# Fitting a Minibinder to a DUF3343 Protein, Side Chain by Side Chain

How does a helix grip a surface that offers a little of everything? This site, on a DUF3343 domain-containing protein from an Oscillospiraceae bacterium, combines an aromatic loop with a helix of mostly small residues and an aspartate. A binder has to cover greasy surface without stranding polar groups that would otherwise bond to water.

The target sequence: MDFAIIAFSSSTAANRLKKLALERNFYGVTIQQTPRALSQNGCSYSIRCPISTLTGLLGLADSYGVTHGYVYRESVDAAGRTFYQRMS

The 94-residue starting minibinder: NSELSLREYIKERNEQLLEYIAEALKEGKMTAEQARAYFRNNLRGLRRYVKRQLSRAGGSVSDSELDRIFREFEREFERFLRRFLKDDDDDDSD

Structure prediction before any mutation:
């Protein structure tokens, strides 16, 4: 199963979306440091979520005016290596 | 036909969501009650996301049209949940 990475330039925004998500039973949502492969845009904070819940979570962010950076798909190749593809 | 395109998009998102929920239920990570809450809250977010994306592309969709589409998928979820709880080797007699 693939995941999504929502990048943030603000820990406040990431924590706010995480809190909103927990209150609404969005399971599998975590905050982490933005992966090094993605961190060159100055977005040090990220939310990681199952790919299946991404659009629900983006809709939630929009409903509450939570600003975020780019969104990426996180996948694992046949060799077990993690890679990212920008979605937005 | 943009309604069919919109419905197909929502259908695909719904299928991904149901796959996740099915796995979580099989692994004991969710109860049926938790699955309902998870599904409902994710669909509410999806509804908002779809409205925003249509607006940004210069289109729109009425609330009643969206309600019609999402009610269909809510019914699909309840059928899915009932089938899941019933098990393939059905010993349940109702």
């Amino acid at each position: 199963m693939d995941f999504a990475i929502i990048a943030f330039s603000s820990s406040t925004a990431a924590n706010r979306l995480k809190k909103l998500a927990l209150e609404r039973n969005f399971y599998g949502v975590t905050i982490q440091q933005t992966p090094r492969a993605l961190s060159q845009n100055g977005c040090s904070y990220s939310i990681r979520c199952p790919i299946s819940t991404l659009t629900g979570l983006l809709g939630l962010a929009d409903s509450y005016g939570v600003t975020h950076g780019y969104v990426y798909r996180e996948s694992v190749d046949a060799a077990g290596r993690t890679f990212y593809q920008r979605m937005s | 036909n943009s309604e069919l395109s919109l419905r197909e998009y929502i259908k695909e998102r719904n299928e991904q969501l149901l796959e996740y929920i099915a796995e979580a239920l099989k692994e004991g990570k969710m109860t049926a009650e938790q699955a309902r809450a998870y599904f409902r809250n994710n669909l509410r977010g999806l509804r908002r996301y779809v409205k925003r994306q249509l607006s940004r592309a210069g289109g729109s969709v009425s609330d009643s049209e969206l309600d019609r589409i999402f009610r269909e998928f809510e019914r699909e979820f309840e059928r899915f949940l009932r089938r899941f709880l019933k098990d393939d080797d059905d010993d349940d007699s109702d």

All structures and binding outcomes here were computed, and none was measured.

In the starting model, the binder's first helix lay near the target's Met1, Pro50 and Ser52. Its second helix ran from the target's Phe26 and Tyr27 past Thr55 to Asp62. Each round applied script-chosen changes to the best design so far, called the reference.

## Round 1: glutamine 16 to leucine, tyrosine 38 to isoleucine

Changing glutamine 16 to leucine and tyrosine 38 to isoleucine pushed predicted binding sharply downward. Gln16 had rested against the target's Ser52, and Tyr38 against its Phe26 and Tyr27. Both replacements were purely hydrophobic, but the variant could not be placed reliably, and neither could be blamed individually.

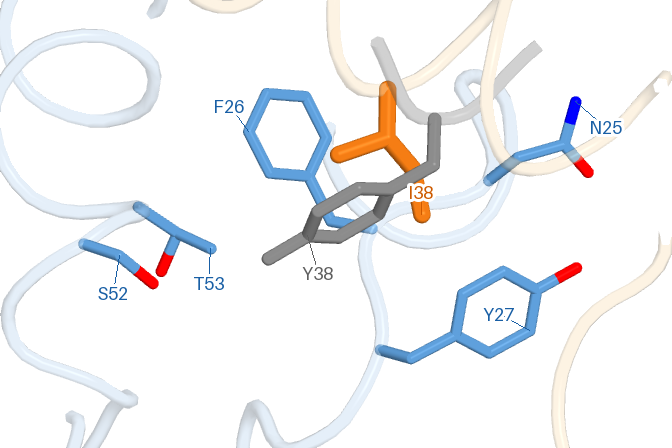
Tyrosine 38 to isoleucine near the target's Phe26 and Tyr27, with the old side chain gray, the new one orange and target residues blue. In every panel, a dashed line is a polar contact in that particular model; the description keeps to bonds found in a majority of the models.

## Round 2: tyrosine 20 to valine, asparagine 41 to aspartate

Modeling suggested that, upon changing tyrosine 20 to valine and asparagine 41 to aspartate, the binder lost much of its affinity. Tyr20 had covered the target's Met1 and Pro50, while Asn41 hydrogen-bonded to the backbone of its Arg24. No dependable complex emerged. Valine has less reach and aspartate cannot donate a side-chain hydrogen bond, so either could have been responsible.

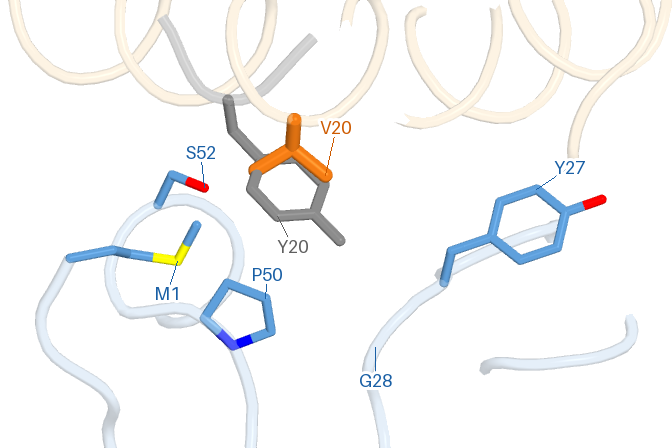
Tyrosine 20 to valine beside the target's Met1, Tyr27 and Pro50.

## Round 3: tyrosine 49 to lysine

The predicted affinity conferred by tyrosine 49 to lysine trailed far behind that of the reference. The ring had lain against the target's Thr55 and Leu58, and without it the binding geometry became uncertain. A flexible, charged chain was probably a poor cover for their methyl groups.

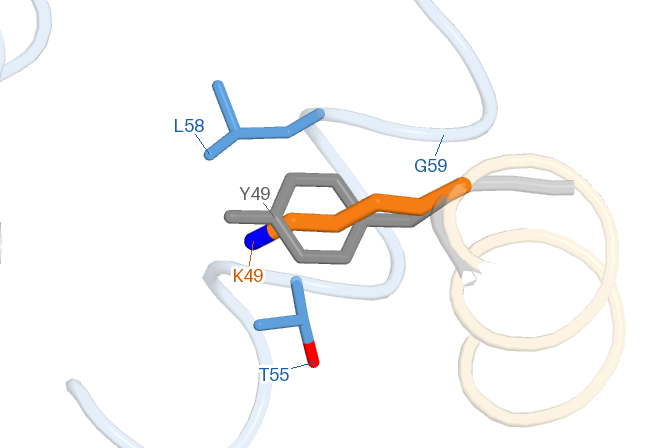
Tyrosine 49 to lysine, laid onto the earlier pose, near the target's Thr55 and Leu58.

## Round 4: tyrosine 9 to serine, leucine 17 to tyrosine

Together, tyrosine 9 to serine and leucine 17 to tyrosine drove computed binding steeply down. The original residues had only grazed the target, Tyr9 at Thr55 and Leu17 at Ser52. Such light contacts did not explain why the variant had no trustworthy placement.

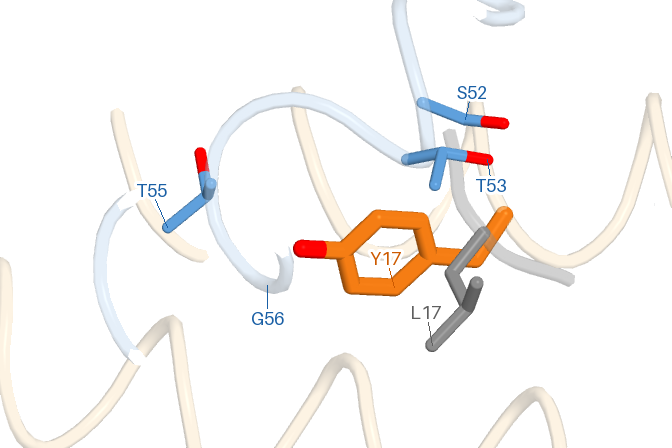
Leucine 17 to tyrosine near the target's Ser52 and Thr53.

## Round 5: leucine 17 to lysine, asparagine 42 to glycine

With leucine 17 changed to lysine and asparagine 42 to glycine, the modeled binder lost a great deal of affinity. Asn42 had touched the target's Phe26 and hydrogen-bonded to its Thr53, and no convincing arrangement replaced this. Removing that side chain, or putting a charge at position 17, could each have hurt.

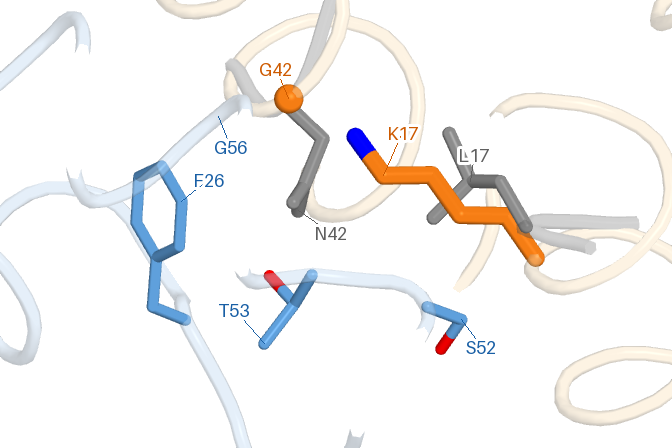
Asparagine 42 to glycine and leucine 17 to lysine, laid onto the earlier pose, near the target's Phe26, Ser52 and Thr53.

## Round 6: tyrosine 9 to phenylalanine, glutamine 16 to arginine

The expected affinity with tyrosine 9 to phenylalanine and glutamine 16 to arginine fell short of the reference's. Phe9 gave up the faint contact with the target's Thr55. Arg16 still met the target's Ser52 but brought positive charge near its Arg73. Repulsion was plausible, although the two changes were not separated.

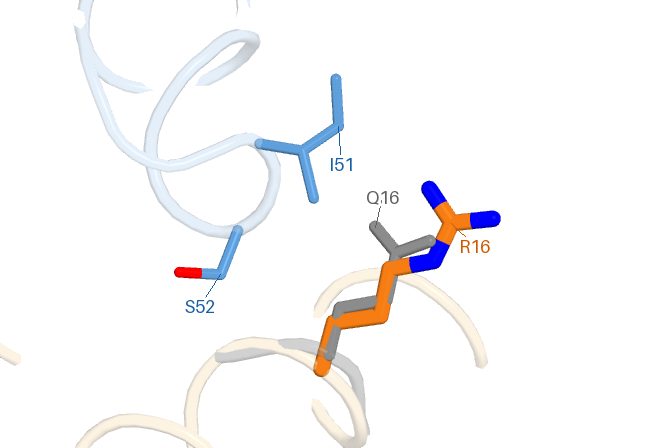
Glutamine 16 to arginine beside the target's Ile51 and Ser52.

## Round 7: tyrosine 38 to glycine, arginine 48 to histidine

Changing tyrosine 38 to glycine and arginine 48 to histidine pushed predicted binding strongly upward, and this design became the reference. Gly38 gave up the ring's contacts with the target's Phe26 and Tyr27 and merely brushed its Arg24 and Asn25. His48 stayed against the target's Gly59 and Asp62, left Ser63, and swapped a salt bridge to Asp62 for a hydrogen bond.

Elsewhere, the binder's Tyr20 gained contact with Tyr27, while Gln34 lost it. Binder Asn41 left Phe26, and Asn42 lost its hydrogen bond to Thr53. Removing bulk may have let the target's loop settle differently, but neither change was tested alone.

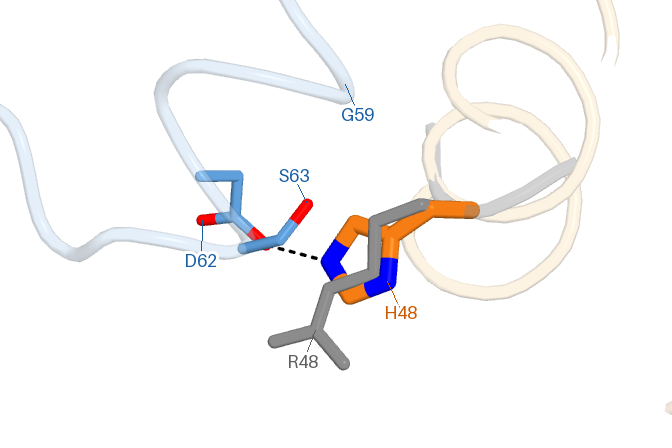
Arginine 48 to histidine beside the target's Gly59, Asp62 and Ser63.

## Round 8: glycine 38 to serine, serine 93 to glycine

Modeling suggested that, after glycine 38 to serine and serine 93 to glycine, the binder retained its affinity. Ser38 nestled against the target's Asn25 and hydrogen-bonded to its backbone, while position 93 stayed clear of the target. The new bond may only have repaid the cost of losing water. The reference stayed.

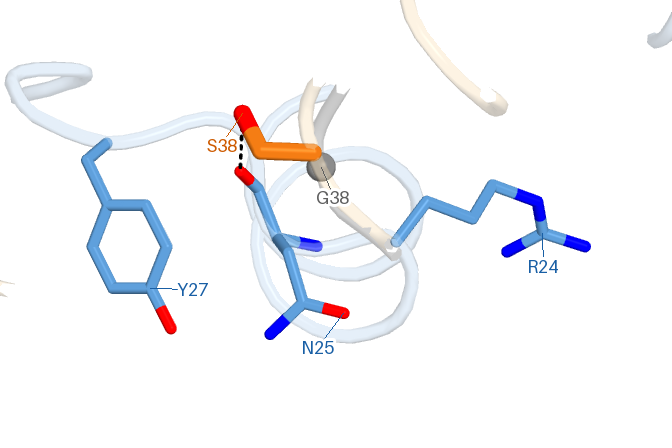
Glycine 38 to serine near the target's Arg24, Asn25 and Tyr27.

## Round 9: leucine 46 to serine, histidine 48 to glutamine

The computed affinity conferred by leucine 46 to serine and histidine 48 to glutamine roughly equaled that of the reference, which was kept. Leu46 had skimmed the target's Thr55 and Gly56, and Ser46 hydrogen-bonded to both. Gln48 lost the contacts with the target's Gly59 and Asp62, just reaching Ser63. The binder's Arg13 also neared the target's Arg73, and Gln16 left Ser52. Gains and losses may have canceled.

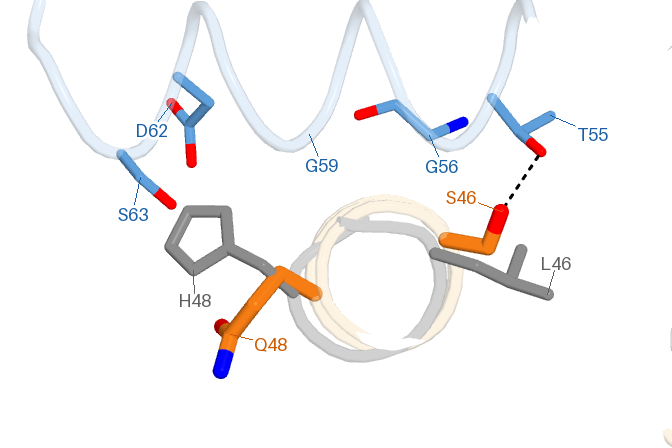
Histidine 48 to glutamine and leucine 46 to serine along the target's Thr55, Gly56, Gly59 and Asp62.

## Round 10: asparagine 42 to serine

Asparagine 42 to serine sent predicted binding far downward. Both side chains contacted the target's Phe26, so the contacts did not account for the drop. Asparagine's longer amide may simply have fitted this spot better.

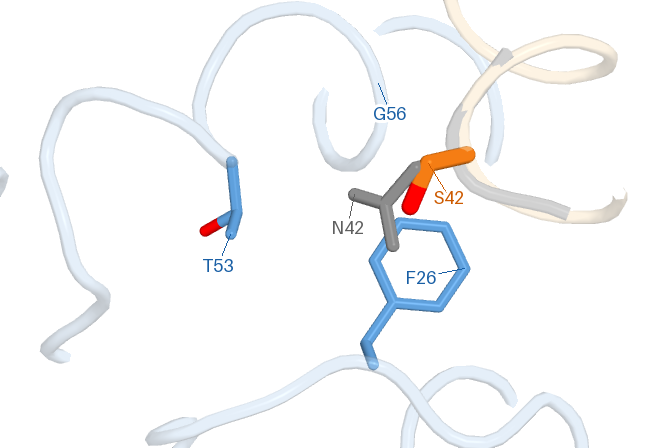
Asparagine 42 to serine near the target's Phe26 and Thr53.

## Round 11: tyrosine 9 to glutamine

Upon changing tyrosine 9 to glutamine, the binder lost affinity in the model. Only a glancing contact with the target's Thr55 disappeared. Tyrosine may also have supported the binder's own structure, though the contacts could not show that.

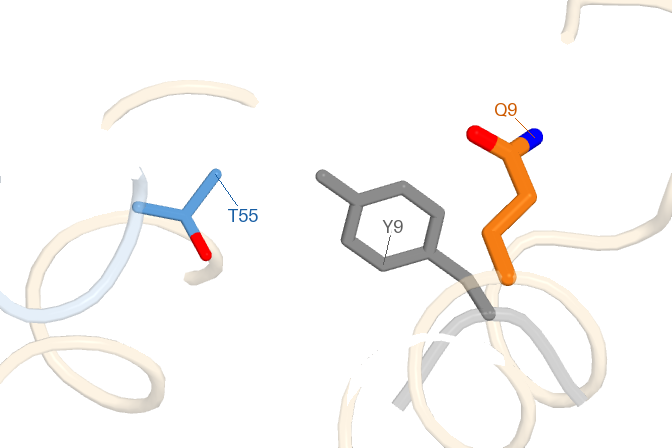
Tyrosine 9 to glutamine near the target's Thr55.

## Round 12: leucine 17 to alanine, tyrosine 20 to phenylalanine

The predicted affinity with leucine 17 to alanine and tyrosine 20 to phenylalanine lagged far behind the reference's. Ala17 grazed the target's Tyr27 and Ser52 instead of Ser52 and Thr53. Phe20 kept the target's Met1, Tyr27 and Pro50 but lost Thr53. The binder's Asn41 and Asn42 gained contacts, while Gln16 left Ser52. Either the missing hydroxyl or the missing leucine bulk could have outweighed those gains.

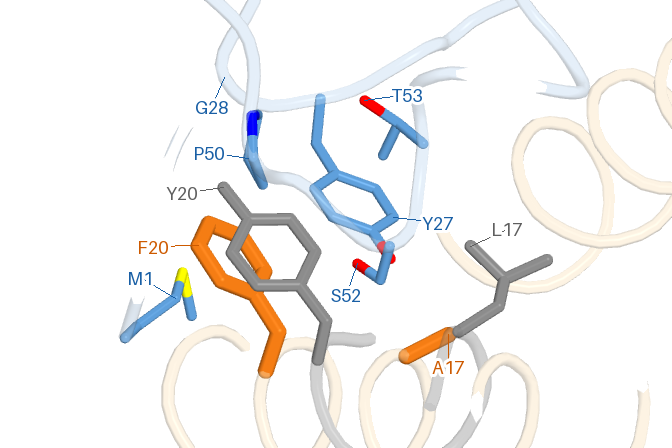
Tyrosine 20 to phenylalanine and leucine 17 to alanine among the target's Met1, Tyr27, Pro50 and Thr53.

## Round 13: arginine 52 to serine

Basically, arginine 52 to serine moved predicted binding nowhere, and the reference stood. A salt bridge to the target's Asp62 dwindled to a faint touch. Ion pairs exposed to water often contribute little, which may have applied here.

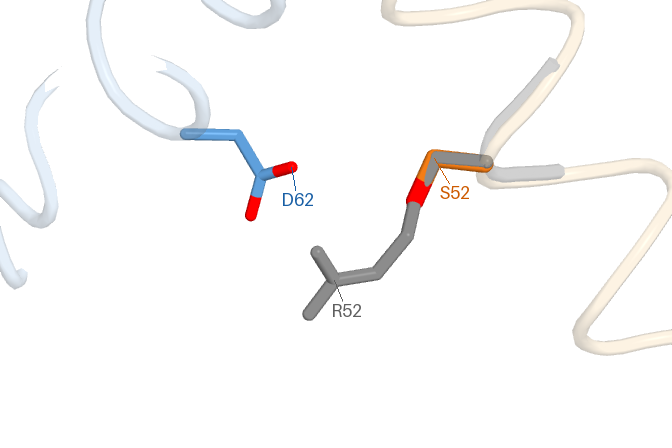
Arginine 52 to serine opposite the target's Asp62.

## Round 14: asparagine 41 to aspartate, glycine 45 to leucine

Modeling indicated that, with asparagine 41 to aspartate and glycine 45 to leucine, the binder shed much of its affinity. No reliable complex formed. Gly45 had sat close to the target's Thr55, Gly56, Gly59 and Leu60, where leucine might not fit. However, aspartate again replaced the residue bonded to the target's Arg24 backbone, as in round 2, so crowding was not established.

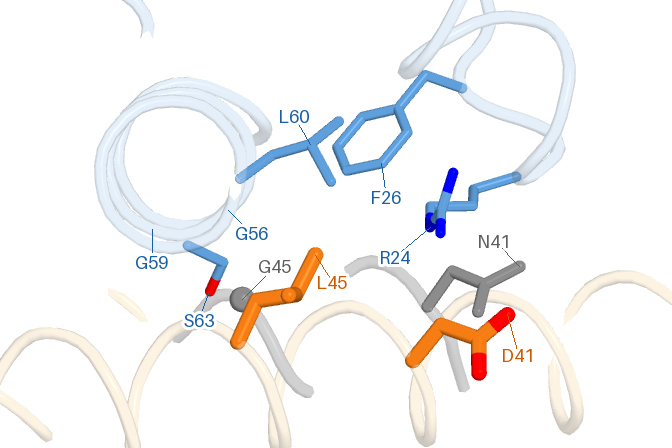
Glycine 45 to leucine and asparagine 41 to aspartate near the target's Arg24, Phe26, Gly56 and Gly59.

## Round 15: leucine 46 to phenylalanine

The computed affinity conferred by leucine 46 to phenylalanine exceeded that of the reference, and the change was carried forward. A light touch on the target's Thr55 and Gly56 became firm contact with Thr55, although the binder's Gln16 left Ser52. The broad ring probably covered the threonine better than leucine had.

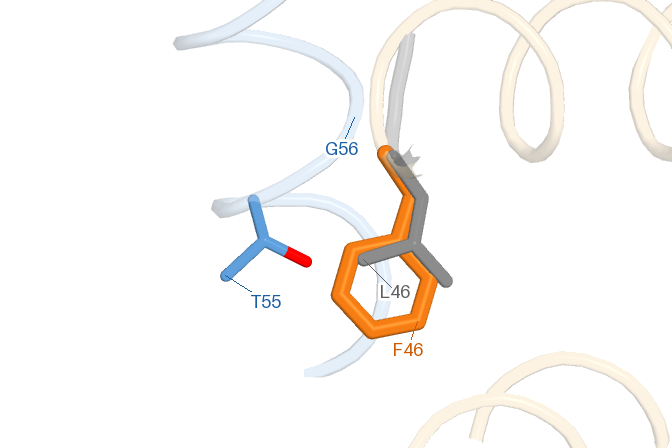
Leucine 46 to phenylalanine beside the target's Thr55 and Gly56.

## Round 16: asparagine 42 to phenylalanine, arginine 52 to tyrosine

Changing asparagine 42 to phenylalanine and arginine 52 to tyrosine pushed expected binding sharply down. The model no longer settled on a credible complex. In the reference, Asn42 met the target's Phe26 and hydrogen-bonded to the Thr53 backbone, while Arg52 paired with Asp62. Rounds 10 and 13 made position 42 the likelier cause, without proving it.

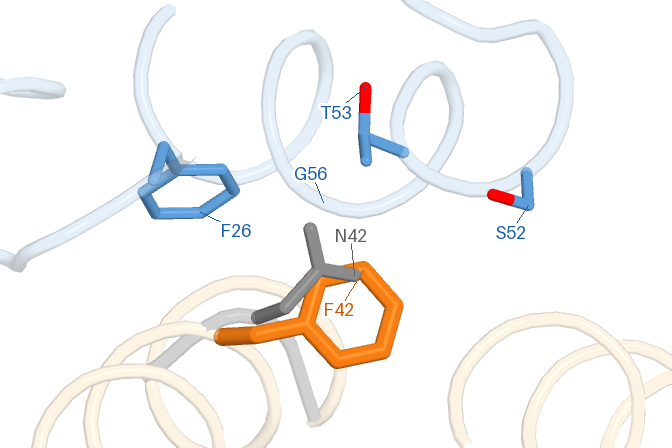
Asparagine 42 to phenylalanine near the target's Phe26 and Thr53.

## Round 17: leucine 17 to phenylalanine

Upon changing leucine 17 to phenylalanine, the binder was predicted to lose affinity. Yet the ring pressed on the target's Ser52 and Thr53, which leucine had only brushed, and the binder's Arg13 gained a hydrogen bond to Thr55. These added contacts did not explain the loss; perhaps the position suited leucine's shape.

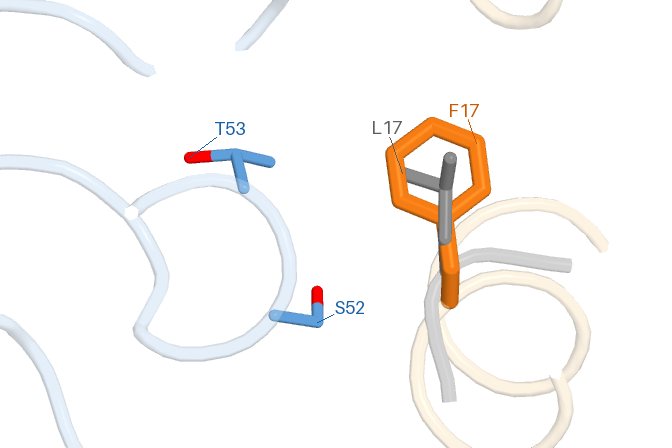
Leucine 17 to phenylalanine beside the target's Ser52 and Thr53.

## Round 18: glycine 38 to serine, arginine 52 to lysine

The modeled affinity with glycine 38 to serine and arginine 52 to lysine about matched that of the reference, so neither was adopted. Ser38 again hydrogen-bonded to the target's Asn25 backbone, and Lys52 preserved the salt bridge to Asp62. Both positions appeared to allow some latitude.

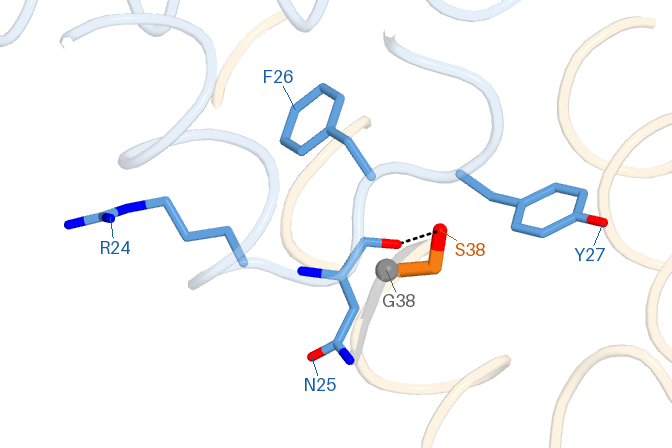
Glycine 38 to serine along the target's loop near Asn25, Phe26 and Tyr27.

## Round 19: glutamate 12 to glutamine

Glutamate 12 to glutamine left predicted binding essentially where it was, and the reference was retained. Neither residue made lasting contact with the target, so the lost charge probably mattered little.

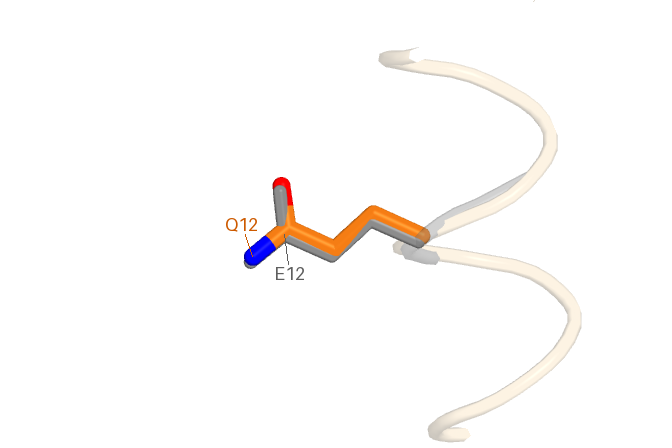
Glutamate 12 to glutamine, with no target residue close enough to be drawn.

## The resulting design

The best design came from round 15 and carried tyrosine 38 to glycine, arginine 48 to histidine and leucine 46 to phenylalanine. Its predicted binding was far better than the starting design's, and its interface was modeled with confidence.

Its sequence: NSELSLREYIKERNEQLLEYIAEALKEGKMTAEQARAGFRNNLRGFRHYVKRQLSRAGGSVSDSELDRIFREFEREFERFLRRFLKDDDDDDSD

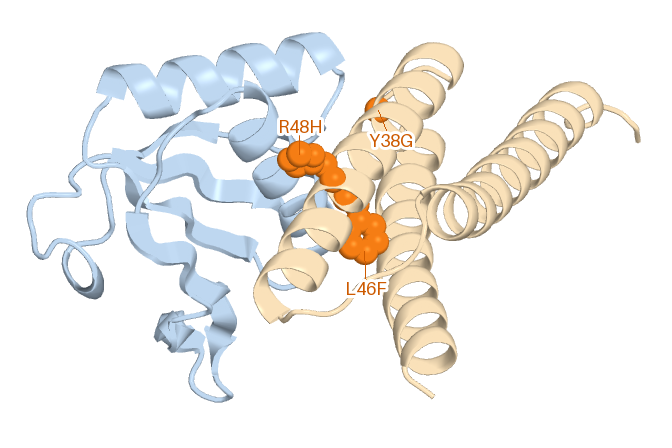
The final complex, with the target pale blue, the binder pale orange and side chains that differ from the start as orange spheres.

## What this target wants

The predictions favored aromatic cover at two places. The binder's Phe46 and Tyr49 lay over the target's Thr55, with Tyr49 also reaching Leu58. The binder's Tyr20 met the target's Met1, Tyr27, Pro50 and Thr53 and hydrogen-bonded to the Tyr27 backbone, though it was never changed alone. Binder residues Ala24, Lys29 and Met30 also surrounded Tyr27.

Between these patches, the models favored neutral amides: binder Asn41 bonded to the target's Arg24 backbone, and Asn42 to its Thr53 backbone. Small residues suited binder position 38, with glycine and serine comparable, and the best design kept Gly45 against the target's helix. Binder His48 and Arg52 both engaged the target's Asp62, but the salt bridge from position 52 appeared dispensable.

The clearest changes to avoid, each predicted to hurt on its own, were lysine at binder position 49, serine at 42, phenylalanine at 17 and glutamine at 9. Aspartate at 41, leucine at 45 and arginine at 16, near the target's Arg73, were suspect only from paired changes. Extra contacts alone did not ensure better predicted binding.